# A minibinder against a universal stress protein

The starting design is a 68-residue minibinder, modelled with its helix and several strands lying against a universal stress protein from Nitrososphaerota.

Target sequence: MINAKETASVRRRFEKLFKNILIPFDLSTHSTRAFKVAVDVAKKYDSKLTLLTCLEGDAWHHKFYDARADAELIKKQKKASQKHLEKLETIARKNNVSVKSQIITSKSVVNDIVVFAKSRKYDLIVIGSHGRTGLDKAILGSVANGVSQKARCPVLIVK

Starting design: DDDDDLVTVVVSQTDADGKVTKRREEVPVSALADILANEAVSGTYDPEDNKITFHLPKGKVIEFYLED

Predicted structure:
Amino acid sequence: MINAKETASVRRRFEKLFKNILIPFDLSTHSTRAFKVAVDVAKKYDSKLTLLTCLEGDAWHHKFYDARADAELIKKQKKASQKHLEKLETIARKNNVSVKSQIITSKSVVNDIVVFAKSRKYDLIVIGSHGRTGLDKAILGSVANGVSQKARCPVLIVK
Amino acid sequence: DDDDDLVTVVVSQTDADGKVTKRREEVPVSALADILANEAVSGTYDPEDNKITFHLPKGKVIEFYLED
């Protein structure tokens, strides 16, 4: 005789909407709003969240490469990003939402987001519509557009 | 909670002439997940209505709410 409790548990596992959600985060207001929307989605669907920050290298590093100065810049950028990510992780924990974060260095932010989502089988990307001018000075319109065009999973764009 | 197994959606269809038809459906969460995984192009979130909108091919739009 089939165990009804075990059968129901298997169905719910395969029936969950948005089980693993990827949220690209660039410290902008739009990416923060995207994260907050993802928390609301996760509260409803019991999703696991991953915050992904991509640090771009200096486009001119080849001409003026200084390994020590480059390492110090990346270290400083990582430290600042970690501080912001920890604040967001605290928000998710207070809402009983599973969250983790990762920082990668990237030469093509769109490609790295898409590959990261595919290789780790994320089933939703929640991304801000634009980046904002700041210390990192990212312009995000093209990243959101590029991700939505190339991703193999649904992309939720948050204004 | 049985609400996690069903979700109310508004399905909109725009034909080649620009005519829009709308209907409300109650769909299993697993069916919505399959539709979005296979067909969704992009979505937007409207914070005023707490509404998620996904655009699908051939003029189809699916809307649903995060809260009741």
């Amino acid at each position: 005789m089939i165990n009804a409790k075990e059968t129901a548990s298997v169905r719910r596992r395969f029936e969950k909407l948005f089980k693993n959600i990827l949220i690209p985060f660039d410290l902008s207001t739009h990416s923060t709003r995207a994260f907050k929307v993802a928390v609301d989605v996760a509260k409803k669907y019991d999703s696991k969240l991953t915050l992904l920050t991509c640090l771009e290298g200096d486009a001119w590093h080849h001409k003026f490469y200084d390994a020590r100065a480059d390492a110090e810049l990346i270290k400083k950028q990582k430290k600042a990003s970690q501080k912001h990510l920890e604040k967001l992780e605290t928000i998710a924990r207070k809402n009983n939402v599973s969250v983790k974060s990762q920082i990668i260095t990237s030469k093509s932010v769109v490609n790295d987001i898409v590959v990261f989502a595919k290789s780790r089988k994320y089933d939703l990307i929640v991304i801000g519509s634009h980046g904002r001018t700041g210390l990192d000075k990212a312009i995000l319109g093209s990243v959101a557009n590029g991700v939505s065009q190339k991703a193999r999973c649904p992309v939720l764009i948050v204004k | 909670d049985d609400d996690d197994d069903l979700v109310t959606v508004v399905v909109s269809q725009t034909d080649a002439d620009g005519k829009v038809t709308k209907r409300r459906e109650e769909v299993p969460v697993s069916a919505l997940a399959d539709i979005l995984a296979n067909e969704a192009v992009s979505g937007t979130y409207d914070p005023e209505d707490n509404k998620i909108t996904f655009h699908l091919p051939k003029g189809k739009v699916i809307e649903f709410y995060l809260e009741d």

Every structure and binding outcome here comes from computation, not measurement.

Binder strand 3 pairs with a target strand, through backbone hydrogen bonds from G43 to target V155 and I157 and from Y45 to target I157. The binder's helix covers the target loop from E15 to F18. Binder I52, F54 and F64 meet a nonpolar patch around target F18, P154 and L156, while binder Y45 and L66 reach the target helix carrying V37 and V41. All mutations are in the binder.

## The helix and the paired strand

Trial 1 combines A33I, at a helix residue resting on target L17, with Y45L, whose original ring lies against target V37. The pair is predicted to impair binding severely. No reliable pose emerges, so contacts cannot explain the loss, and both mutations are dropped.

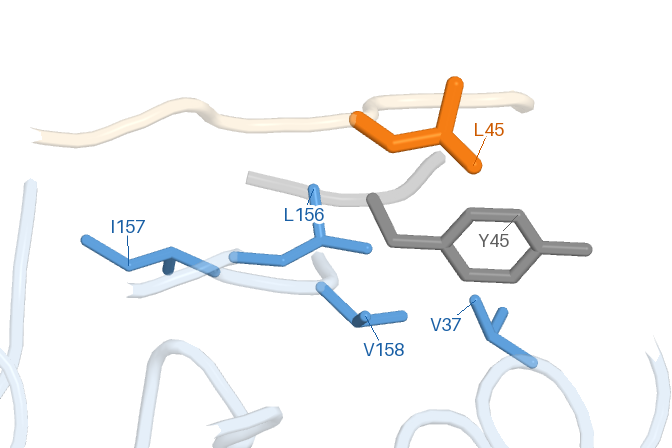
Y45L near target V37, L156 and I157, with the old side chain gray, the new one orange and target residues blue. Throughout, dashed lines are the polar contacts of just the one model drawn; some don't hold up in repeat predictions, and the text doesn't count them.

Trial 2 makes D5T, L36V and V41A. Binder D5 forms a salt bridge with target R12, L36 sits against target F18, and binder V41 grazes target S148. These mutations are predicted to impair binding and are discarded. The pose is uncertain, though losing a charge and shortening two nonpolar side chains could each cost contact.

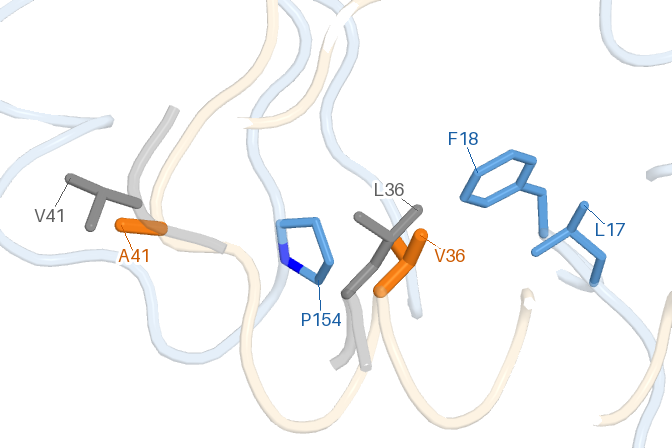
L36V and V41A with target L17, F18 and P154.

Trial 3 introduces A37R, Y45P and F54Y. Beforehand, A37 brushes target R152 and P154, Y45 bonds to target I157, and F54 contacts target F18 and P154. The set is predicted to impair binding greatly, so the starting design stays. No dependable placement is found. Proline lacks the amide hydrogen used in strand pairing, one possible cause among these changes.

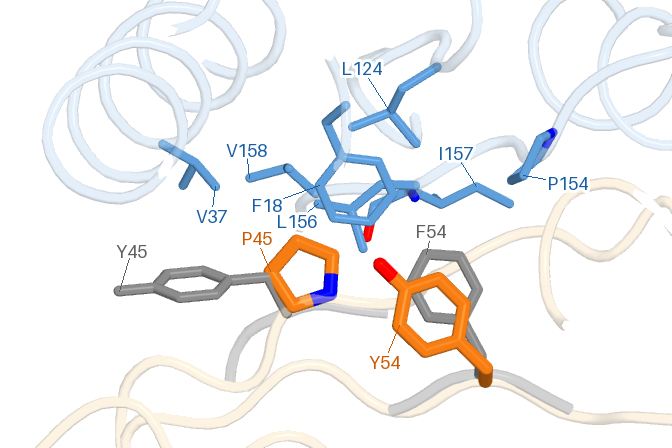
Y45P and F54Y laid onto the earlier pose, beside target F18, V37, P154 and I157.

Trial 4 pairs T8P, in strand 1 without lasting target contact, with S42Y, where serine lightly touches target S148 and V155. Together they are predicted to improve binding greatly, and both enter the best design so far. P8 remains off the interface, Y42 skims target V155 and I157, and binder Y45 loses its backbone bond to target I157. The ring may cover the nonpolar strand better than serine, but such light contacts do not fully explain the gain.

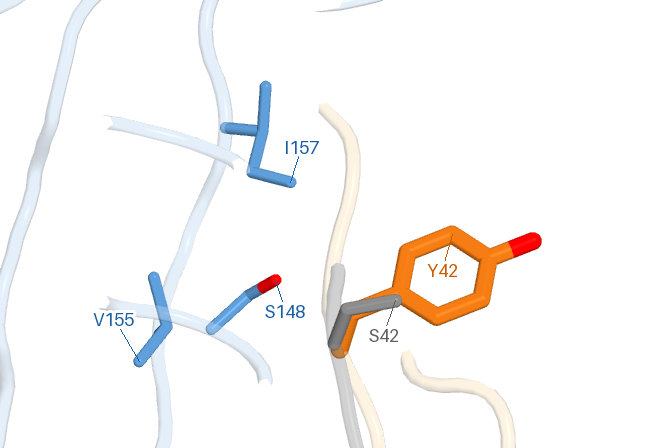
S42Y beside target S148, V155 and I157.

## The nonpolar patch around target F18

Trial 5 makes L36Q, Y45F and I52L. L36 rests on target F18 and P154, Y45 on target V37, and I52 on target L156. The combination is predicted to impair binding sharply and is set aside. Q36 hydrogen-bonds to the backbone of target A151 and lies along target R152 to P154. F45 keeps its contact, L52 adds target V41, and binder V41 bonds to the backbone of target V155, but L32 leaves target L17. The new hydrogen bonds apparently fail to repay the lost packing on target L17 and F18.

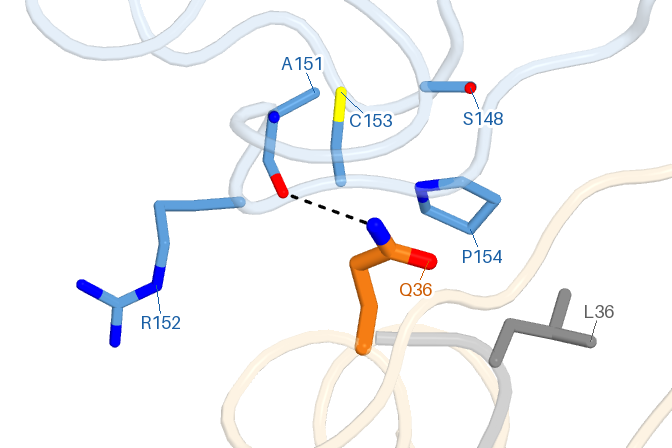
L36Q near target A151, R152 and P154, with the old binder laid onto the new pose.

In trial 6, L32F and L36M replace the helix leucines covering target L17, F18 and P154, while A40G trims a loop residue close to target P154. This is predicted to impair binding heavily, and none is kept. F32 moves from target L17 to F18, M36 retains only target P154, and G40 loses contact. The leucines probably fit this patch more evenly.

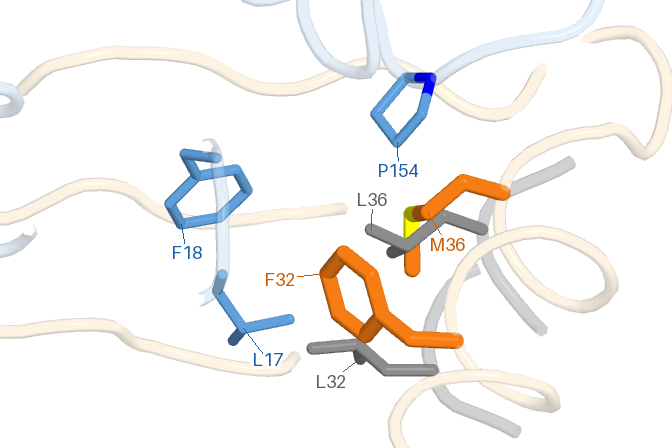
L36M and L32F by target L17, F18 and P154, with the old binder laid onto the new pose.

Trial 7 joins Y42E, at the ring skimming target V155 and I157, with F64A, at the strand 5 ring on target L17 and F18. Predicted to impair binding severely, the pair is discarded. The binder has no trustworthy pose; removing both rings plausibly leaves too little nonpolar surface.

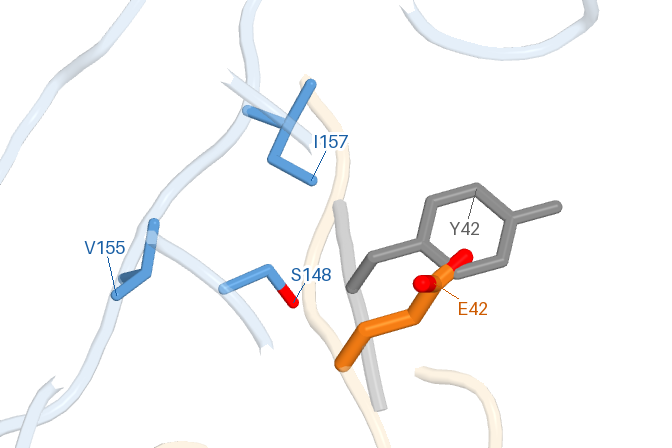
Y42E with target S148, V155 and I157.

## The target helix and the neighbouring strand

Trial 8 makes Y45F and L66K. Binder Y45 contacts target V37, and loop residue L66 lies on target D40 and V41. These mutations are predicted to impair binding strongly and are dropped. F45 still meets target V37, but K66 only grazes target K44, and F64 leaves target F18. Lysine probably suits this site poorly, bringing like charges together, although the missing tyrosine hydroxyl may also matter.

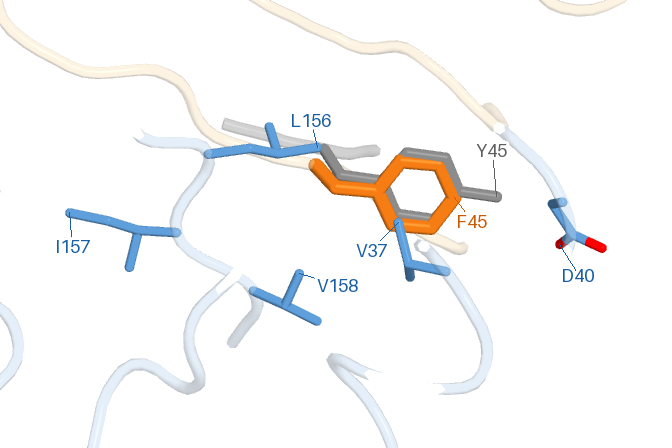
Y45F near target V37, D40 and L156.

Trial 9 brings R23K, N50R and F64L. Neither R23 nor N50 has a persistent target contact, while F64 covers target L17 and F18. The set is predicted to improve binding, and all three join the best design so far. K23 stays off the interface, R50 lightly touches target D40, L64 keeps target F18, and L66 gains packing on target K44. Arginine may offer a favourable charge, and leucine may let the neighbouring loop settle, but neither effect is isolated.

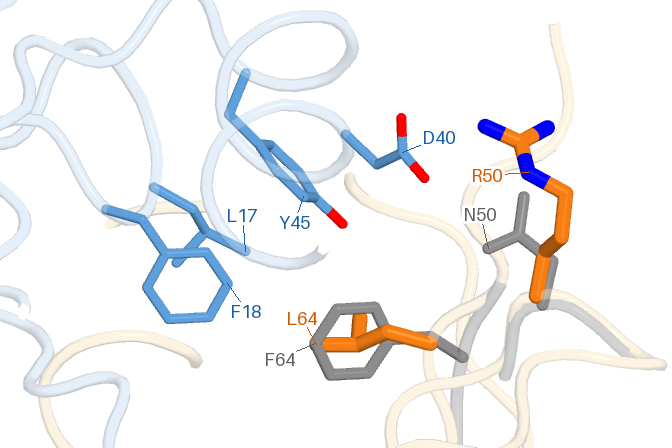
F64L and N50R with target L17, F18, D40 and Y45.

Trial 10 tests S30V, G43V and L66T. S30 now has no stable contact, G43 pairs with target V155 and I157, and L66 spans target D40, V41 and K44. The variant is predicted to impair binding greatly and is rejected. Its placement is unresolved. Valine might crowd the paired strands, while threonine offers less nonpolar reach than leucine.

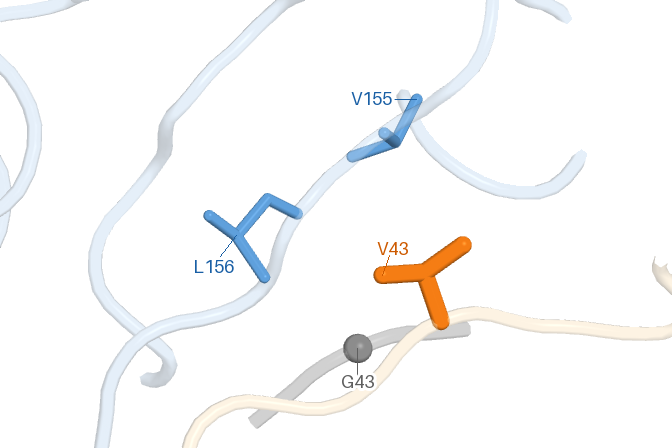
G43V beside target V155 and L156.

Trial 11 combines A37G, L64I and E67P. A37 brushes target R152 and P154, L64 sits on target F18, and the E67 backbone hydrogen-bonds to target K44. The changes are predicted to impair binding sharply and are not retained. The binder shifts: G37 keeps its light contacts, I64 leaves target F18 to graze target Y45, and P67 rests on target K44 without the bond. Isoleucine's branching or proline's rigidity may disturb this end of the binder.

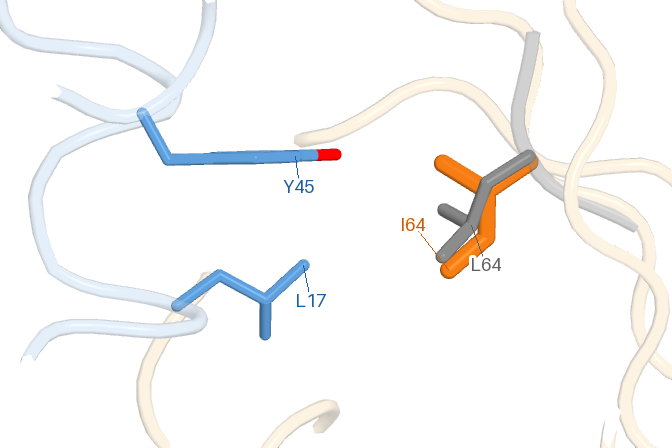
L64I near target L17 and Y45, with the old binder laid onto the new pose.

Trial 12 places G43K and Y45M in strand 3, where glycine bonds to target V155 and I157 and tyrosine covers target V37. This pair is predicted to impair binding severely and is dropped. No credible pose results. As with valine in trial 10, a side chain at position 43 may obstruct pairing, though neither is tested alone.

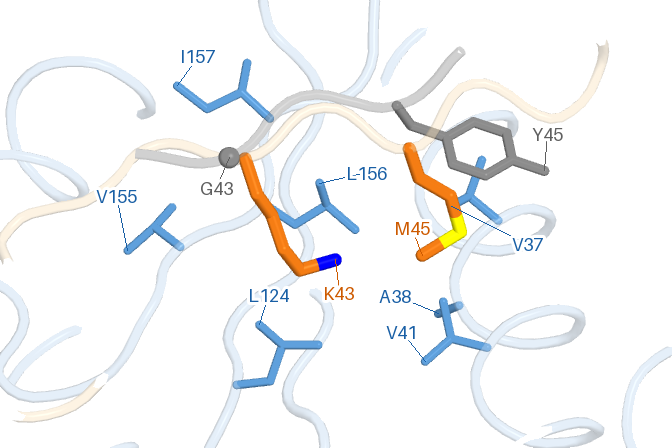
G43K and Y45M laid onto the earlier pose, by target V37, V41, V155 and I157.

## The rim and centre of the interface

Trial 13 makes D3E, A37S and Y42N. D3 has no regular partner, A37 skims target R152 and P154, and Y42 now rests against target I157. The mutations are predicted to impair binding and are left behind. E3 grazes target R13, S37 keeps alanine's contacts, and N42 only brushes target S148 and V155. R50 gains a salt bridge to target D40, while L66 leaves target K44. Lost packing seems to outweigh the added charge pair.

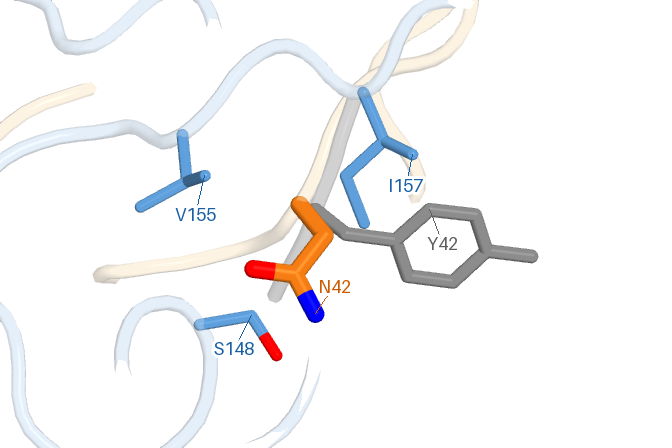
Y42N beside target S148, V155 and I157.

In trial 14, Y42M replaces the ring on target I157, and L66A shortens the leucine across target D40, V41 and K44. Together they are predicted to impair binding heavily, and neither is kept. M42 still contacts target I157, but A66 reaches only target V41. Binder Y45 gains a hydrogen bond to target D40 and contact with target L156, and the binder's Y65 backbone bonds to target Y45. These additions apparently cannot replace the leucine's coverage, the aromatic ring, or both.

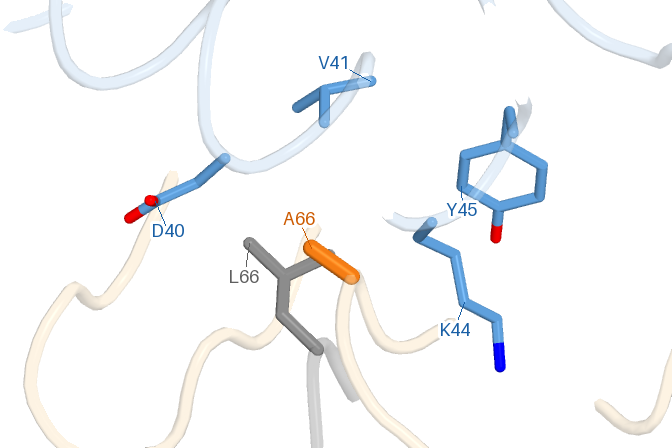
L66A with target D40, V41, K44 and Y45.

Trial 15 introduces L36E, I52F and F54Q. L36 meets target F18, I52 meets target L156, and F54 lies against target F18, L124 and P154. The set is predicted to impair binding greatly and is discarded. With no reliable pose, the explanation is tentative: burying glutamate and glutamine on a nonpolar patch is costly, and F52 may be too bulky.

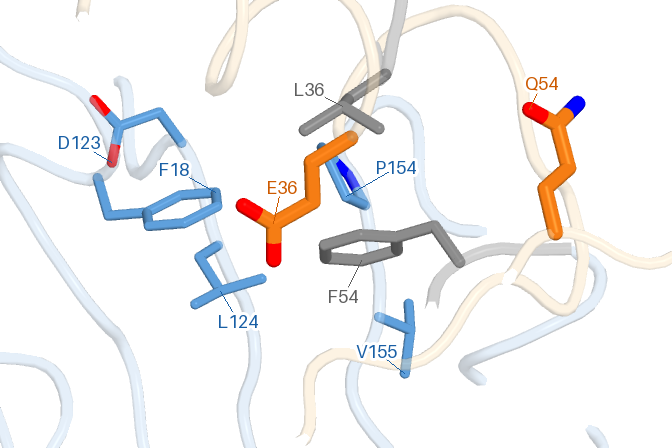
L36E and F54Q laid onto the earlier pose, near target F18, L124 and P154.

Trial 16 makes A37L, I52T and E67L. A37 lightly contacts target R152 and P154, I52 covers target L156, and the E67 backbone bonds to target K44. These mutations are predicted to impair binding strongly and are dropped. In a shifted pose, L37 meets target L17, L67 meets target D40 and V41, and T52 scarcely reaches target L156. Strand pairing extends to target K159, but binder V29, L32 and F54 lose target K16, L17 and F18, respectively. Longer pairing seems a poor trade for that loop.

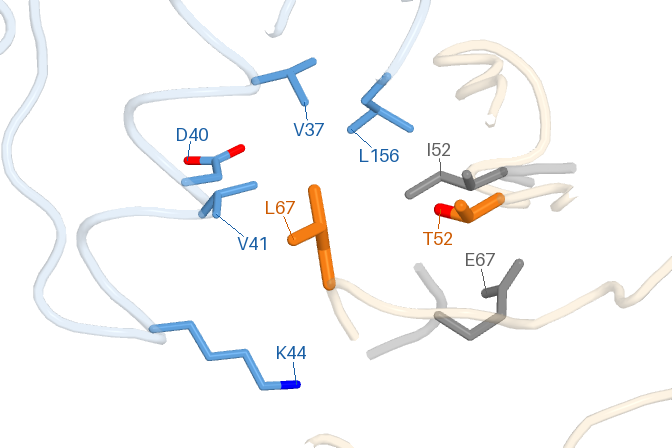
E67L and I52T by target D40, V41, K44 and L156, with the old binder laid onto the new pose.

## The whole interface

The overall best design comes from trial 9. Its mutations, T8P, R23K, S42Y, N50R and F64L, are together predicted to improve binding greatly over the start.

Final design: DDDDDLVPVVVSQTDADGKVTKKREEVPVSALADILANEAVYGTYDPEDRKITFHLPKGKVIELYLED

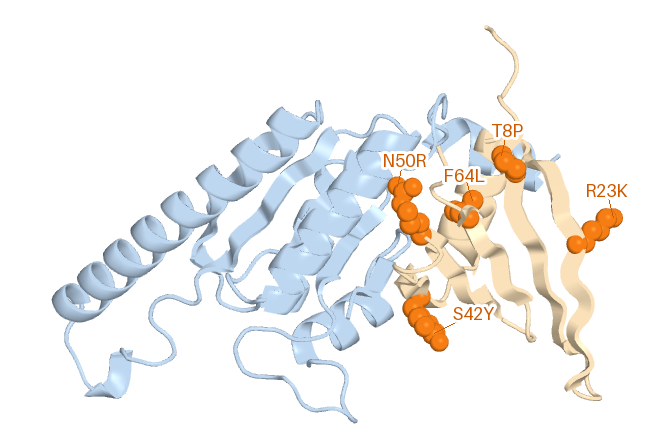
The final complex, with the target pale blue, the binder pale orange and side chains that differ from the start as orange spheres.

The predictions favor a binder that pairs with the target strand and covers the nonpolar surface beside it. Because every trial changes several residues, preferences at single positions remain inferences. Glycine suits binder position 43, bonded to target V155 and I157, with tyrosines at 42 and 45 over target I157 and V37. Binder V29, L32, L36 and L64 supply aliphatic cover for target L17 and F18, I52 fits target L156, and F54 spans target F18, L124 and P154. Leucine at 66 reaches across the target helix, the backbone at 67 bonds to target K44, and arginine at 50 may help near target D40.

The same predictions argue against larger residues at 43, polar replacements at 36, 52 and 54, losing the ring at 42 or 45, and short or charged side chains at 66. They also disfavor gaining hydrogen bonds or salt bridges at the expense of this nonpolar packing.